The target is spermine/spermidine acetyltransferase from Cyanobacteriota.

Target sequence: MTLKIRPALANDIPLIDAYIRKKSEFDRAVGAYQGVLGVTPDKLQQTLFGAVPFAYVLFSELNDSPVGFALYGFRYSSFAGQPSIWLDDLYIDEMQRSQGAGAALMHHLAQIAQEYNCTHLAWTADARNIRGLQFYDRISATVTEQRGTRCFLSWAPKVGDRAKSHN

Starting minibinder: LTTFSDRLRAMTKEELKEALEAMLRVMKLLGGDPSQITSIDIDDDKTITIRGEVEPFADFFREVFEDYYDLEFDGDVLTLRRRR

All structures and outcomes here are computed predictions, and none has been measured in an experiment.

## Round 1: Met11 and Phe60

What happens when the binder has glutamate in place of Met11, a loop residue touching target Ile130, and isoleucine in place of Phe60, a helix 3 residue touching target Arg131? The variant ranks far lower than the start. It has no reliable pose, so contacts cannot tell us which mutation is responsible.

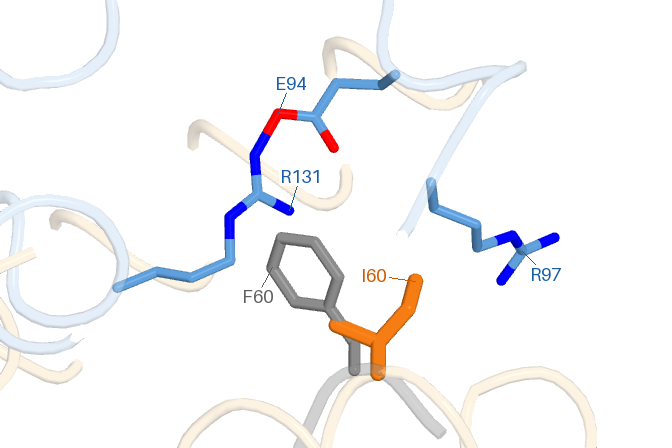
Isoleucine (orange) in place of Phe60 (gray), overlaid on the earlier pose, with target Glu94, Arg97 and Arg131 (blue). Only one of the repeated predictions is pictured each time, with dashes for its possible hydrogen bonds; the text goes by what most predictions agree on, which may be fewer bonds.

## Round 2: Phe65

Binder Phe65, in helix 3, rests against target Ile130. How does arginine fare in its place? Predicted binding is much weaker. The arginine makes a backbone hydrogen bond with target Gln134 but leaves Ile130, as do binder Met23 and Val64. A charge probably disrupts this hydrophobic cluster.

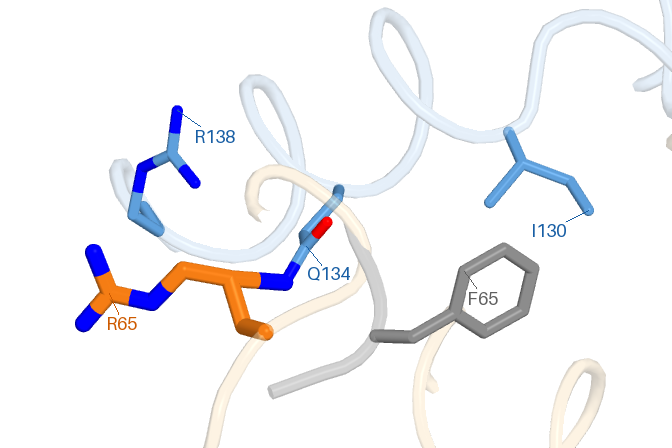
Arginine in place of Phe65, with target Ile130, Gln134 and Arg138.

## Round 3: Arg25 and Glu63

In the binder's helix 2, Arg25 hydrogen-bonds to the backbone of target Ala29 and Val30. In helix 3, Glu63 forms a salt bridge with target Arg131. What about tyrosine in place of Arg25 and threonine in place of Glu63? Predicted affinity decreases sharply, and there is no dependable pose to interpret.

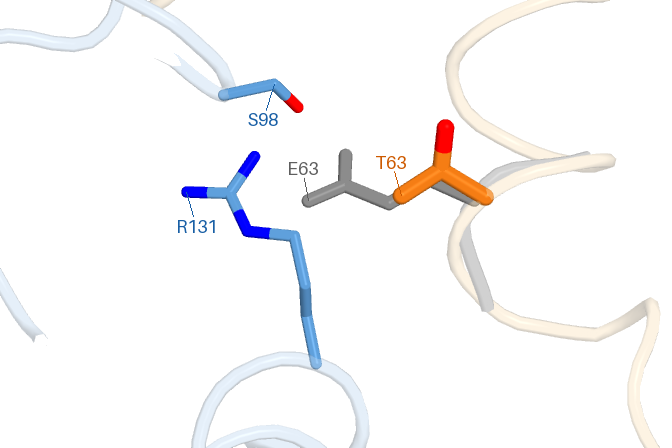
Threonine in place of Glu63, overlaid on the earlier pose, with target Ser98 and Arg131.

## Round 4: Glu63 alone

What does threonine in place of Glu63, the partner of target Arg131, do by itself? It ranks far lower than the start, again without a settled pose. This mutation alone suffices for a large loss, leaving tyrosine's effect unknown. Short, neutral threonine probably cannot replace glutamate's hold on the arginine.

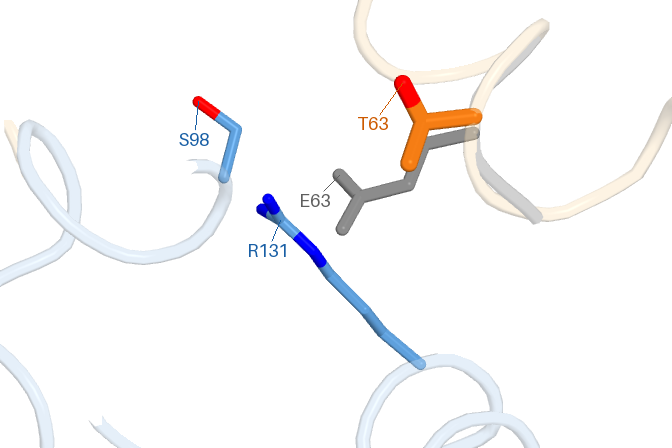
Threonine in place of Glu63, with target Ser98 and Arg131.

## Round 5: Leu1 and Ala19

Binder Leu1 grazes target Val143, while Ala19, in helix 2, meets target Arg128 and Ile130. What comes of phenylalanine in place of Leu1 and valine in place of Ala19? Predicted affinity is about the same, so the start remains the incumbent. Phe1 touches target Thr142 and Val19 keeps only Ile130, which binder Phe65 loses. Gains and losses may cancel.

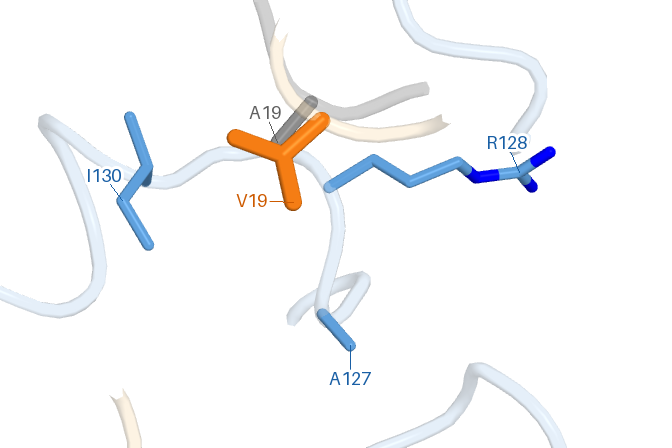
Valine in place of Ala19, with target Ala127, Arg128 and Ile130.

## Round 6: Ala19 and Glu63

How does the binder respond to glutamate in place of Ala19, beside target Arg128 and Ile130, plus tyrosine in place of Glu63, beside target Arg131? The pair is expected to reduce affinity greatly. The binder cannot be placed with confidence. Losing Glu63 is a plausible cause, though a charge near Ile130 could also contribute.

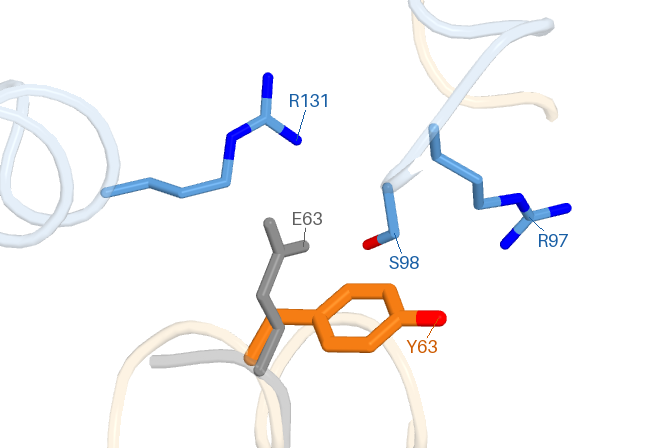
Tyrosine in place of Glu63, overlaid on the earlier pose, with target Arg97, Ser98 and Arg131.

## Round 7: Leu30

Binder Leu30, in helix 2, lies against target Glu94. What does glutamate do in its place? Predicted binding is stronger, and this variant becomes the incumbent. Glu30 still touches Glu94 and adds a salt bridge to target Arg131. The nearby positive charge apparently outweighs any repulsion between the two acids.

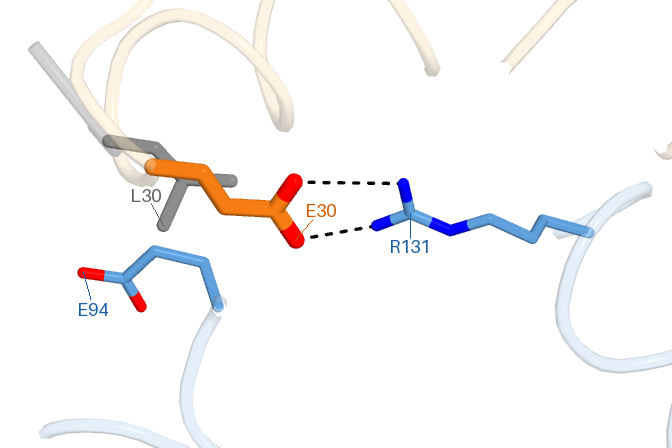
Glutamate in place of Leu30, with target Glu94 and Arg131.

## Round 8: Phe4 and Thr47

Binder Phe4, in helix 1, contacts target Ile130, Leu133, Gln134 and Asp137. Thr47, in the binder's strand 2, has no lasting target contact. What about leucine in place of Phe4 and isoleucine in place of Thr47? The modelled interface improves, and both mutations carry forward.

Leu4 keeps Leu133 and Asp137 and reaches target Tyr136, Ala141, Val143 and Leu153. Binder Thr2 gains a backbone-to-backbone hydrogen bond with Val143, and binder Leu8 and Leu29 pick up target Leu133 and Phe26, respectively, although binder Met23 and Phe65 lose their packing against Ile130. Leucine probably fits this largely hydrophobic patch better than a rigid ring. Ile47 still makes no steady contact, but its contribution is not isolated.

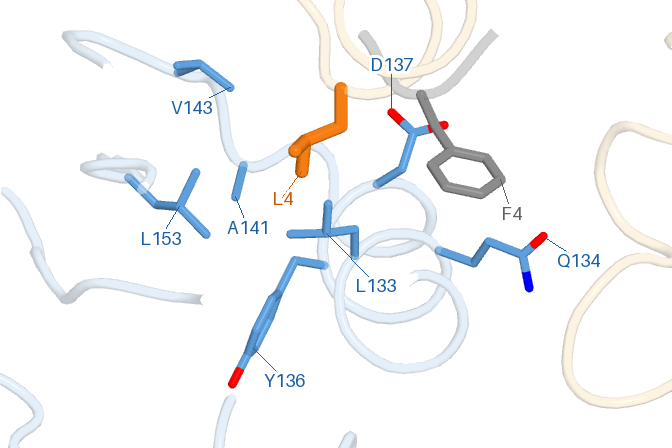
Leucine in place of Phe4, with target Leu133, Gln134, Tyr136, Asp137, Ala141, Val143 and Leu153.

## Round 9: Leu4 and Glu30

In the incumbent, Leu4 occupies that patch and Glu30 forms salt bridges with target Arg97 and Arg131. What happens with phenylalanine back in place of Leu4 and leucine in place of Glu30? Predicted affinity decreases steeply. The pose shifts, Phe4 returns to its old contacts, and both salt bridges and binder Thr2's backbone bond disappear. Ile47, the only mutation left, evidently cannot sustain the gains alone.

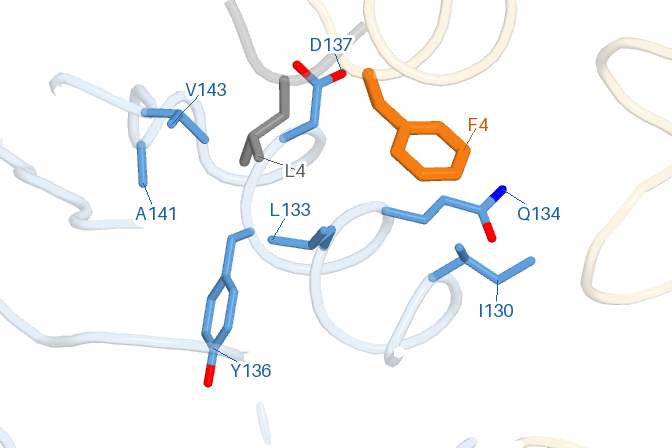
Phenylalanine in place of Leu4, with target Ile130, Leu133, Gln134, Tyr136, Asp137, Ala141 and Val143.

## Round 10: Arg25 and Val64

Binder Arg25 bonds to the target backbone but sits near the like charge of target Arg128. Val64, in helix 3, touches target Ile130 and Arg131. How do valine in place of Arg25 and glutamate in place of Val64 fare? The variant ranks lower than the incumbent. Val25 touches target Ala29 without the hydrogen bonds, and Glu64 trades its packing for a salt bridge to Arg131. Either loss could outweigh the new charge pair.

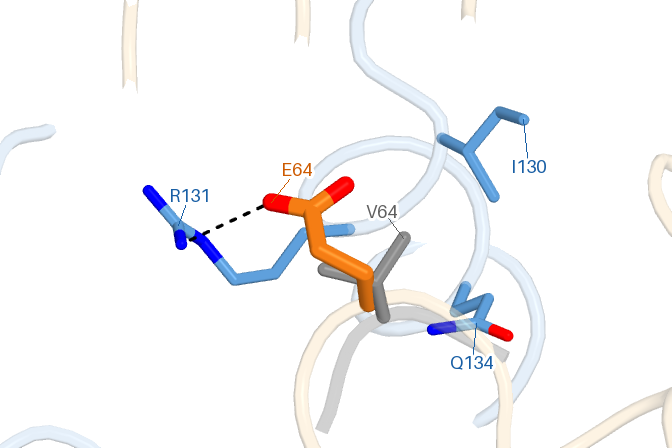
Glutamate in place of Val64, with target Ile130, Arg131 and Gln134.

## Round 11: Tyr68

Binder Tyr68, in a loop, leans on target Gln134 and hydrogen-bonds to target Asp137. What does histidine do in its place? Predicted binding is weaker. His68 keeps Gln134 but loses Asp137, perhaps because its smaller ring cannot span both.

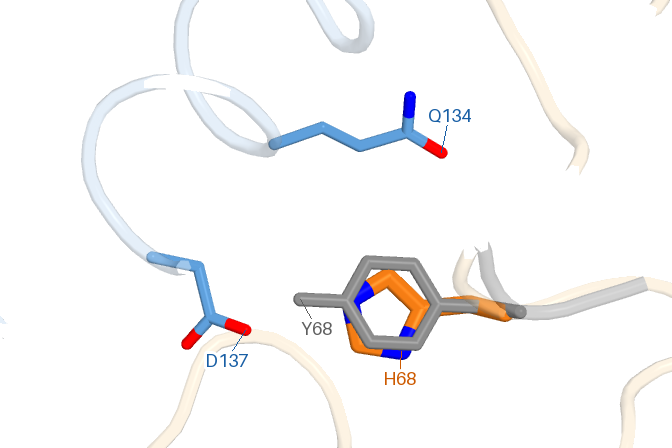
Histidine in place of Tyr68, with target Gln134 and Asp137.

## Round 12: Tyr68 again

And what about phenylalanine in place of Tyr68, removing the hydroxyl beside target Asp137? Predicted affinity is essentially unchanged, and tyrosine stays. Phe68 lies against both Gln134 and Asp137, while binder Met23 picks up target Asn129. Taken with histidine, this suggests that reaching both residues matters more than the hydrogen bond itself.

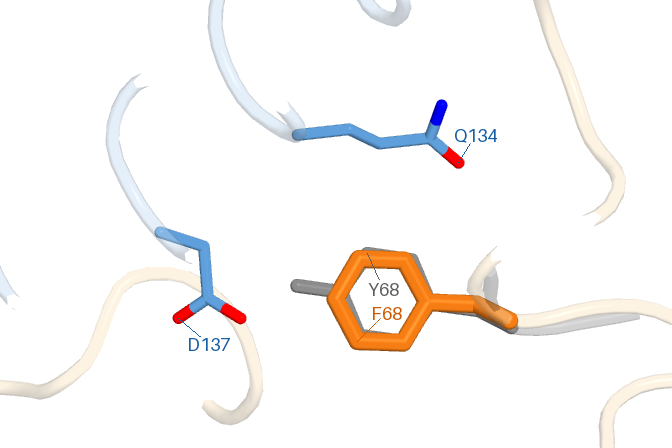
Phenylalanine in place of Tyr68, with target Gln134 and Asp137.

## Round 13: Phe65 again

By now, binder Phe65 only brushes target Ile130 and Gln134. How does leucine fare in its place? The modelled interface deteriorates. Leu65 does contact Ile130, but binder Glu63 no longer rests against target Arg131. Since arginine also ranks lower here, the aromatic ring may help position helix 3.

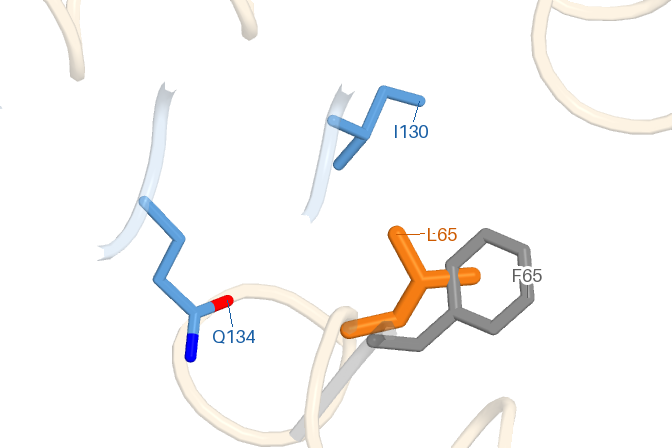
Leucine in place of Phe65, with target Ile130 and Gln134.

## Round 14: Thr2 and Arg7

Thr2, in the binder's opening loop, pairs its backbone with target Val143, and Arg7, in helix 1, hydrogen-bonds to target Gln146. What comes of methionine in place of Thr2 and leucine in place of Arg7? Together they are expected to enhance affinity, and both join the incumbent. Met2 retains the backbone bond, while Leu7 settles against target Val143 and Cys151. Added hydrophobic packing is a likely reason, though neither mutation is tested alone.

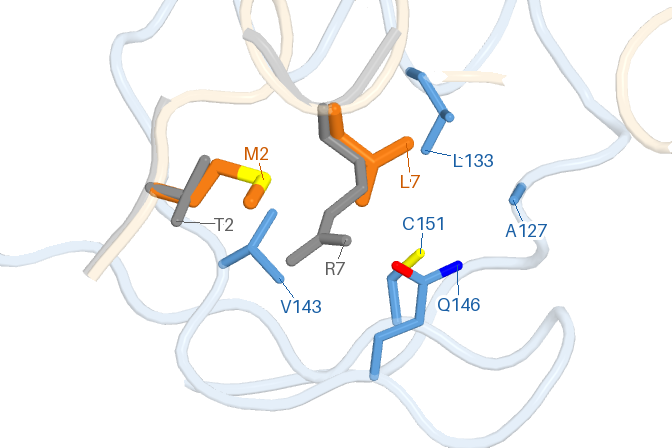
Leucine in place of Arg7 and methionine in place of Thr2, with target Ala127, Leu133, Val143, Gln146 and Cys151.

## Round 15: Glu63 and Asp67

Binder Glu63 now touches target Arg131 without a salt bridge and makes a backbone hydrogen bond with target Gln134. Binder loop residue Asp67 touches Gln134 and pairs its charge with target Arg138. What about lysine in place of Glu63 and histidine in place of Asp67?

Predicted affinity decreases. Lys63 only skims target Ser98 and Arg131, His67 meets Arg138 without the salt bridge, and binder Leu7 loses target Cys151. Despite new contacts from binder Ser5 and Leu8, removing two acids probably suits this arginine-rich surface poorly.

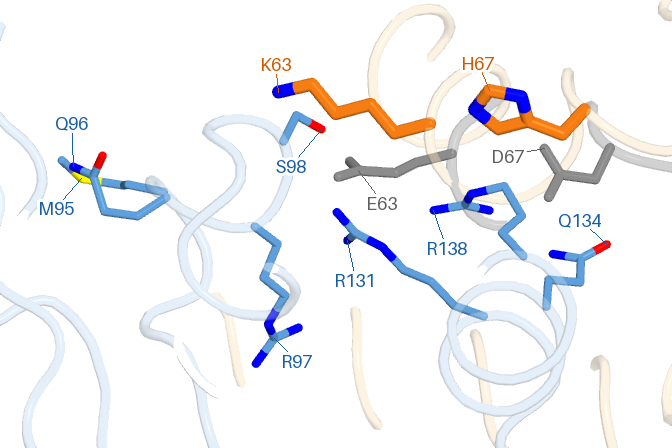
Lysine in place of Glu63 and histidine in place of Asp67, with target residues including Ser98, Arg131, Gln134 and Arg138.

## The best design

The design from round 14 is the best overall and ranks far higher than the start. It carries the new residues Met2, Leu4, Leu7, Glu30 and Ile47, and its interface is confidently predicted.

Final sequence: LMTLSDLLRAMTKEELKEALEAMLRVMKLEGGDPSQITSIDIDDDKIITIRGEVEPFADFFREVFEDYYDLEFDGDVLTLRRRR

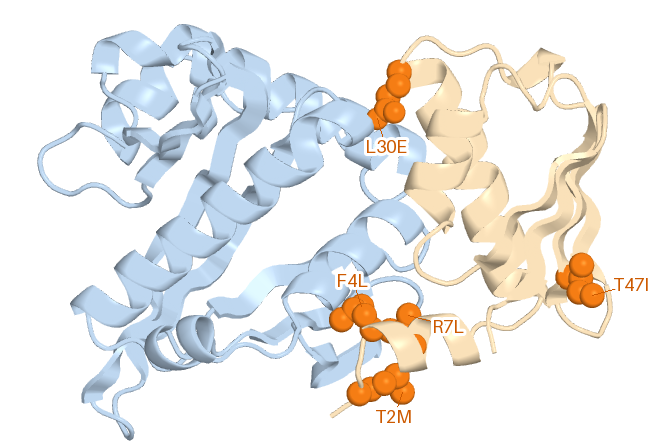
The final complex, with the target pale blue, the binder pale orange and side chains that differ from the start as orange spheres.

## What this target wants

The predictions favor leucines at binder positions 4 and 7, facing the hydrophobic patch around target Leu133, Val143, Cys151 and Leu153, although each arrives alongside another mutation. Position 2 adds a backbone hydrogen bond with either threonine or methionine. Near target Arg131 and Arg138, the favored binder residues are acidic: Glu30, Glu63 and Asp67, with single mutations supporting the first two.

The predictions also favor keeping binder Val64 and Phe65 near target Ile130, tyrosine or phenylalanine at position 68, and, less certainly, Arg25 against the target backbone. They argue against replacing Glu63, putting histidine at position 68 or introducing charges into the hydrophobic cluster around Ile130.